Interviewer: The target is the thiol-disulfide oxidoreductase ResA from Gammaproteobacteria: MPADPQLQLTDYQGQMVDIEALSHESPVLVYFWGTWCPICSTTSPKVNSLAESGSYPVVSIAVQSGSNQDIEQFMTEHSYSFTTINDEAGKIFSDWEGQVTPSYVVLKDGEMKQGLTGIQPEWSLRLRLWLSSLF

The starting nanobody, numbered sequentially, is: QVQLQESGGGLVQAGGSLRLSCAASGRNPSIDVQAWFRQTPGKEREFVAAIRWKGGKTLYADSVKGRLTISRGNAKNTVSLQMNVLKPDDTAVYYCAAFYVDGGLILLYWGQGTQVTVSS

Predicted structure:
Amino acid sequence: MPADPQLQLTDYQGQMVDIEALSHESPVLVYFWGTWCPICSTTSPKVNSLAESGSYPVVSIAVQSGSNQDIEQFMTEHSYSFTTINDEAGKIFSDWEGQVTPSYVVLKDGEMKQGLTGIQPEWSLRLRLWLSSLF
Amino acid sequence: QVQLQESGGGLVQAGGSLRLSCAASGRNPSIDVQAWFRQTPGKEREFVAAIRWKGGKTLYADSVKGRLTISRGNAKNTVSLQMNVLKPDDTAVYYCAAFYVDGGLILLYWGQGTQVTVSS
Repeated sequence: MPADPQLQLTDYQGQMVDIEALSHESPVLVYFWGTWCPICSTTSPKVNSLAESGSYPVVSIAVQSGSNQDIEQFMTEHSYSFTTINDEAGKIFSDWEGQVTPSYVVLKDGEMKQGLTGIQPEWSLRLRLWLSSLF
Repeated sequence: QVQLQESGGGLVQAGGSLRLSCAASGRNPSIDVQAWFRQTPGKEREFVAAIRWKGGKTLYADSVKGRLTISRGNAKNTVSLQMNVLKPDDTAVYYCAAFYVDGGLILLYWGQGTQVTVSS
């Protein structure tokens, strides 16, 4: 389990994202991915669908995927709307003790409830978020 | 060695209702969550509804909210899916699933499936 990670971050558009505050209202899905990651091309559309449903906050962290402009272009090209932090150097991923992408963390009340890696269907992520909301 | 047996499928006209049941049997069933999924040919299985045994809390897919209701059945280790105001788009094989919770969500079993066909 990683040490106390930074939960107040800034998205690629300059807006503050307070993950800890969000997590006290609802479980939050934190999604680590990269534009270079082939498996992420399969999972990001599913994560985007979950984000667009509005059932749970989704915060993505784009790892080593270029500048803010590169992220903006990629998101537009793929019609992704999930809130995205640009982890250009990969420091956030490293501080969270991340090892592979895609990976997923379910956060509730400032605590990491579950961590997952690899291909995940939307229902798997949704059920895990729902289960975390019951505590 | 847990077995899930679905029942209650069939043919129904649009606007009609069906009630599906799923009975869990076998030795030492440590089931924490039961759920319904559905699948049409050529598509991935789609989540429909889930219920947590302890406390009876439920979750529904947006596409079925307000029309389908998951509940714990009257018989021991049984869950039901009441399906109202059925649409042709609800046509699918419906599968029961059982999950255990141990630090995370663990899929234990799928049932064999029961066909629901909604005619227009």

Designer: All structures and effects on binding here are a model's predictions, not measurements.

Interviewer: What does R52A+L105I do? Binder R52, in CDR2, touches target W130, L134 and F135. Binder L105, in CDR3, contacts target L127, R128 and L131 and forms a backbone hydrogen bond with R128.

Designer: The pair is predicted to be neutral and is not kept. A52 retains target W130 and L134, while I105 has no lasting contact. Binder D32 and V33 reach target F135 and L131 respectively, perhaps compensating.

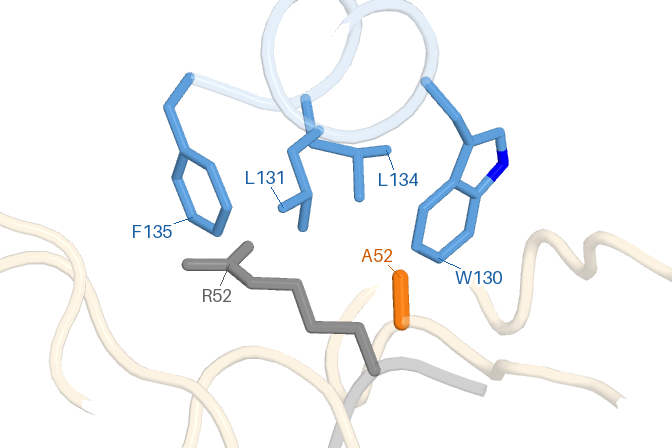
R52A beside target W130, L131, L134 and F135, with the old side chain gray, the new one orange and the target's residues blue. These views use one predicted model apiece and draw its polar contacts as dashes; the description keeps to bonds found in a majority of the models.

Interviewer: And V33M+K57Y+G104S? Binder V33, in CDR1, meets target W130, K57 meets target L134, and G104 grazes target Q114 and R128.

Designer: This mutant comes out far behind in the prediction, with no reliable placement on the target. Each side chain grows, so crowding is possible, but no single change can be blamed.

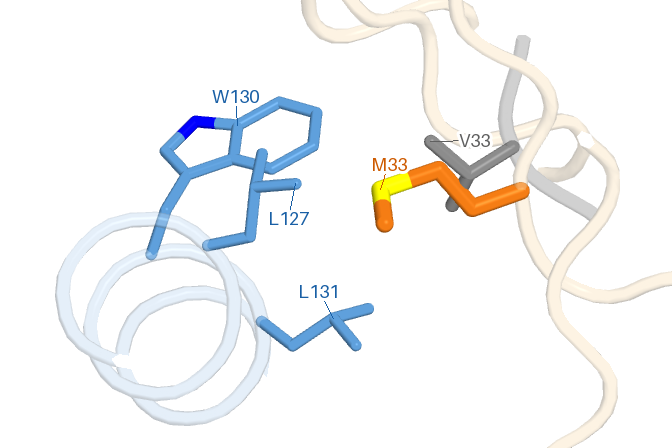
V33M with target L127, W130 and L131.

Interviewer: What about L105I alone, replacing the leucine against target L127, R128 and L131?

Designer: It is predicted to be deleterious. I105 loses those contacts and the binder shifts, gaining touches on target L131 and F135 while its CDR2 loses some. Branching near the backbone may fit poorly here, and R52A may have offset that cost earlier.

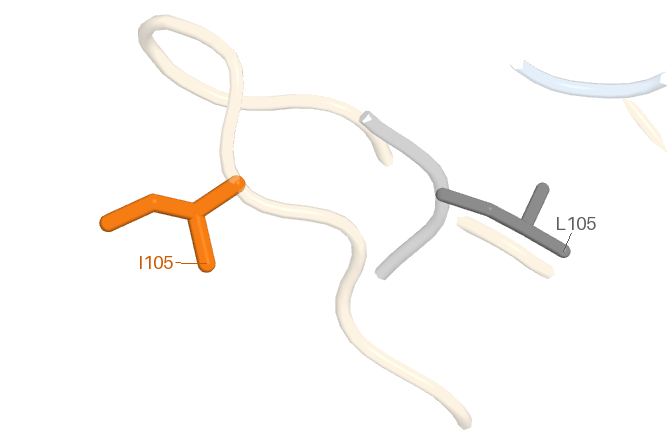
L105I, with the old binder overlaid on the new pose and no target residue near enough to draw.

Interviewer: Binder F99, in CDR3, rests against target W123 and L127. How does F99I fare?

Designer: The modelled interaction gets stronger, making this the current lead. I99 only brushes target L131, and some neighbouring contacts go, but binder D32, V33 and V101 all reach target F135. A smaller hydrophobic residue may let the loops settle around that ring.

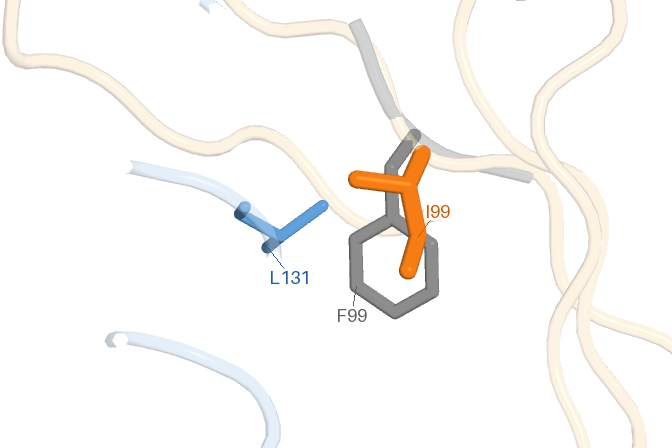
F99I with target L131, the old binder overlaid on the new pose.

Interviewer: Binder L59 lies against target R126, L127 and W130. What happens with L59K?

Designer: The predicted effect is strongly negative, and the model finds no trustworthy pose. Lysine probably suits this spot badly, bringing positive charge onto a hydrophobic patch beside an arginine.

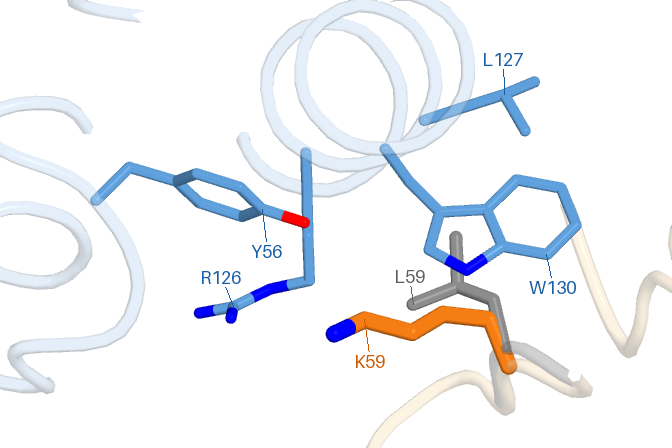
L59K with target Y56, R126, L127 and W130, the mutant overlaid on the earlier design's pose.

Interviewer: And D32N+R52T+K57I? Binder D32 touches target F135. Binder R52 contacts target L134 and F135 and hydrogen-bonds to the L134 backbone, while binder K57 skims target W130 and L134.

Designer: They come out level in the prediction, so the current lead stays. N32 keeps target F135, T52 meets W130 and F135, and I57 sits more firmly on W130 and L134. Added packing may balance the lost hydrogen bond.

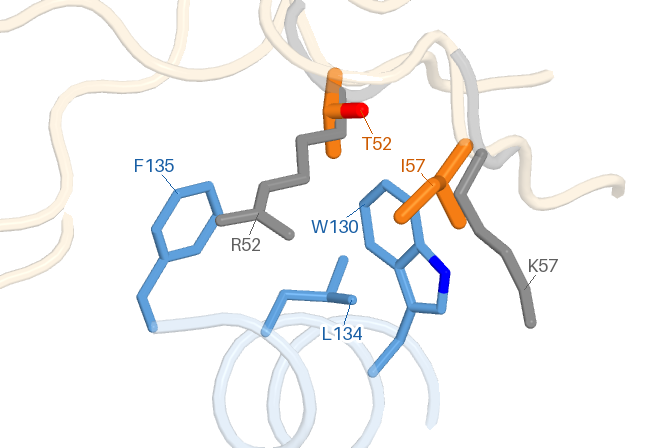
R52T+K57I with target W130, L134 and F135.

Interviewer: Binder I51, in CDR2, only grazes target W130. What does I51Y do?

Designer: It is expected to hurt. Y51 makes no consistent contact, and binder V33 loses target F135, although CDR3 gains contacts. This position usually faces a nanobody's core, so tyrosine may disturb the loop's support.

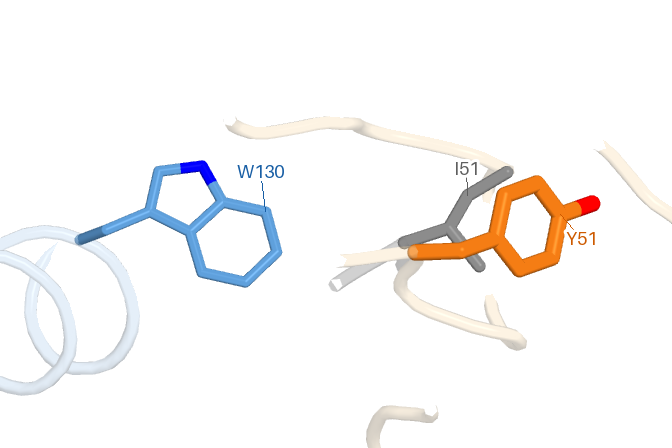
I51Y with target W130.

Interviewer: What about R52T+D102S? Binder R52 touches target L134 and F135, with that hydrogen bond, while binder D102, in CDR3, has no stable contact.

Designer: The pair is predicted to be beneficial and becomes the current lead. T52 lies against target W130 and F135, binder K57 regains target L134, and binder V101 regains target L131. S102 stays clear of the target. Compact threonine may suit the aromatic rings, but R52T also appeared in a neutral mutant, so the credit cannot be divided.

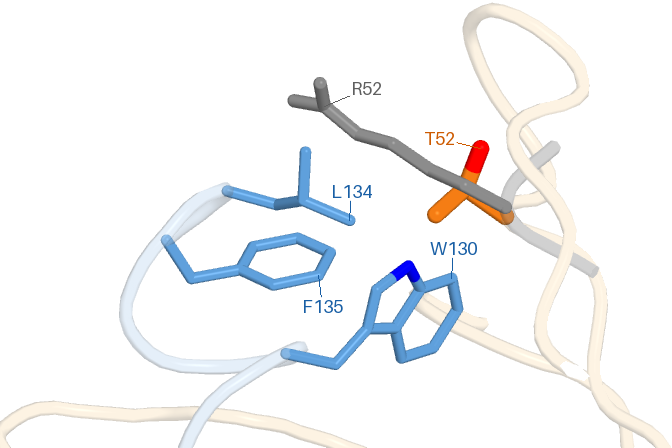
R52T with target W130, L134 and F135.

Interviewer: And D32N+I106V+L108F? Binder D32 meets target F135. In CDR3, I106 meets target Q114, R128 and L131, and L108 makes no regular contact.

Designer: This comes out ahead in the prediction, and all three changes enter the current lead. N32 keeps target F135, V106 keeps R128 and L131, and F108 reaches L127, though binder L59 loses target R126. The ring's added hydrophobic contact is a plausible reason, but it is not isolated.

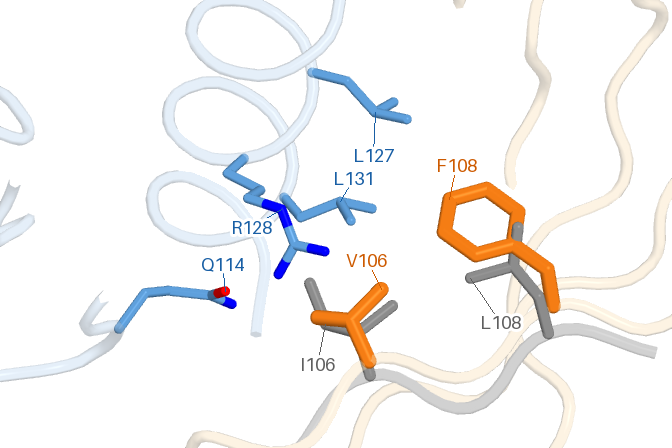
I106V+L108F with target Q114, L127, R128 and L131.

Interviewer: How does N32D+T52S+V106I compare? Binder N32 touches target F135, T52 touches target W130 and F135, and V106 touches target R128 and L131.

Designer: The predicted effect is neutral, so the current lead stands. D32 holds target F135, I106 recovers target Q114, and S52 only skims target W130 and L134. Undoing two of the previous changes without evident cost points toward F108, although T52S clouds the comparison.

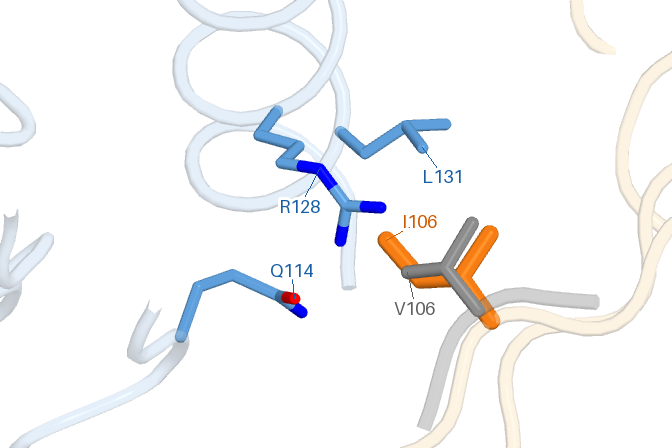
V106I with target Q114, R128 and L131.

Interviewer: Binder I99 lightly touches target L127 and L131. What about I99S?

Designer: The modelled interaction gets much weaker. S99 has no lasting contact, binder V33 and V101 lose target F135, and V101 also loses target L131. Despite its light touch, isoleucine probably supports the loops with hydrophobic bulk that serine lacks and phenylalanine overdoes.

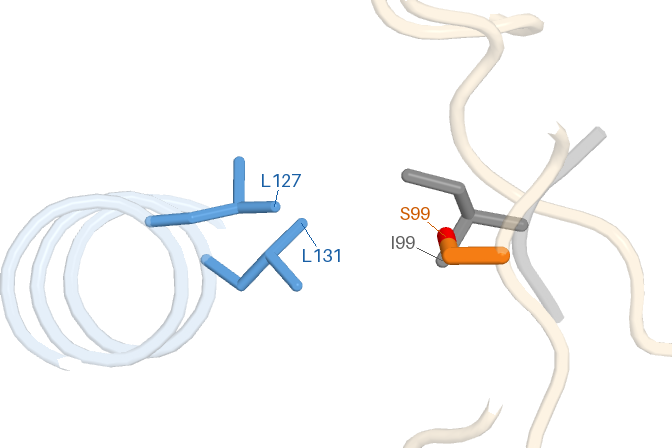
I99S with target L127 and L131.

Interviewer: Binder N32 sits against target F135. And N32Y?

Designer: It comes out behind in the prediction. Y32 still touches target F135, but binder T52 no longer does. The large ring may disrupt the fit around F135 in a way that asparagine and aspartate do not.

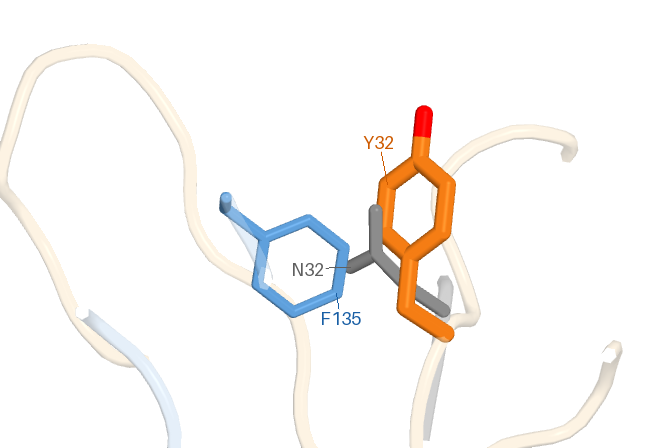
N32Y with target F135.

Interviewer: What does A50N+F108G do? Binder A50, in CDR2, contacts target W130, and binder F108 contacts target L127.

Designer: The predicted effect is negative. The binder adopts a different pose, with N50 hydrogen-bonding to target D18 and G108 brushing target Q15 and M16. Adding polarity and removing a ring could each undermine the original hydrophobic fit.

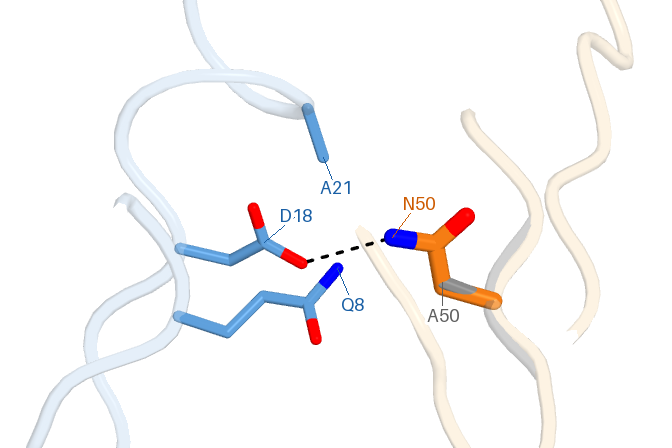
A50N with target Q8, D18 and A21, the old binder overlaid on the new pose.

Interviewer: And T52M+L59V? Binder T52 meets target W130 and F135, and binder L59 meets target L127 and W130.

Designer: Together they are predicted to be strongly deleterious. M52 adds target L134, while V59 keeps W130 but loses L127. Valine may be too short to span the patch, though methionine could share the blame.

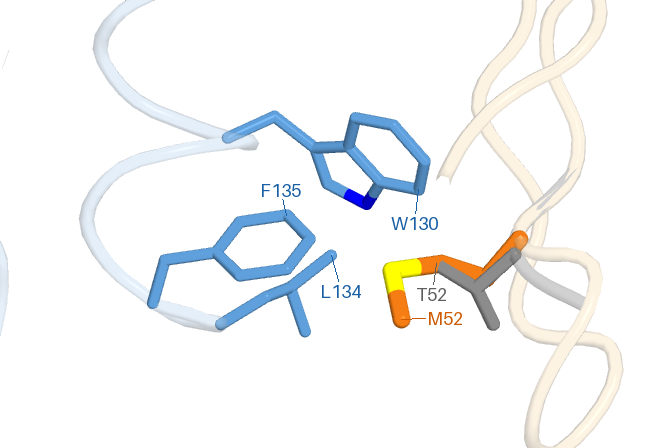
T52M with target W130, L134 and F135.

Interviewer: What about L59P, replacing the same leucine against target L127 and W130?

Designer: It is expected to hurt badly. P59 keeps only target W130, and binder T52 loses target F135. New contacts appear, including a salt bridge from binder E44 to target K46 and a backbone hydrogen bond from binder R45 to target W123. Proline probably lacks leucine's reach and may distort the strand.

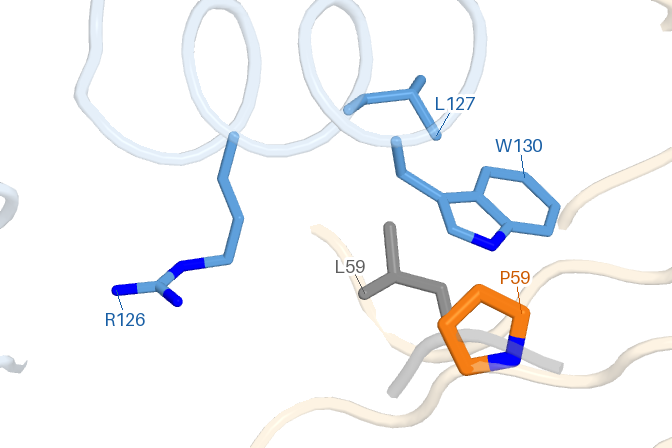
L59P with target R126, L127 and W130.

Interviewer: Which design is best overall?

Designer: The one carrying D32N+R52T+F99I+D102S+I106V+L108F comes out far ahead of the start in the prediction, with a confidently modelled interface: QVQLQESGGGLVQAGGSLRLSCAASGRNPSINVQAWFRQTPGKEREFVAAITWKGGKTLYADSVKGRLTISRGNAKNTVSLQMNVLKPDDTAVYYCAAIYVSGGLVLFYWGQGTQVTVSS

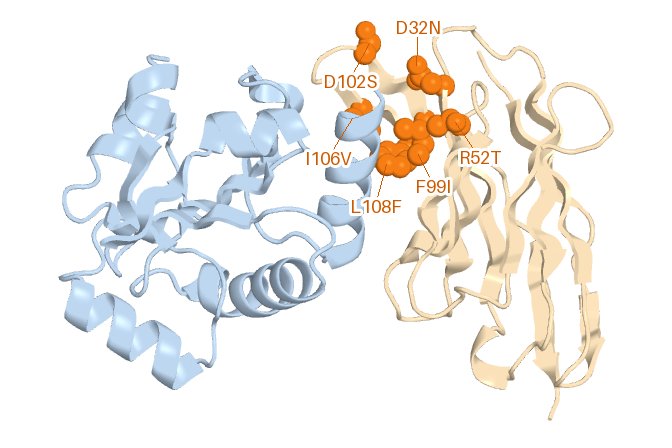
The final complex, with the target pale blue, the binder pale orange and side chains differing from the start as orange spheres.

Interviewer: What does this target want from a binder?

Designer: The predictions favor hydrophobic cover for the target's helical W123, L127, W130, L131 and L134, and the loop residue F135. Binder framework residues F37 and F47 cover target W123. Binder L59 spans target L127 and W130, and F108 adds a ring against L127. Compact binder residues N32, V33, A50 and T52 surround target W130 and F135, while V101 and V106 cover target L131.

On the binder, they favor leucine at 59 and isoleucine at 99, with some apparent latitude at 52 and 106. They disfavor charge or proline at 59, serine at 99, tyrosine at 32 or 51 and, at least in the starting design, isoleucine at 105.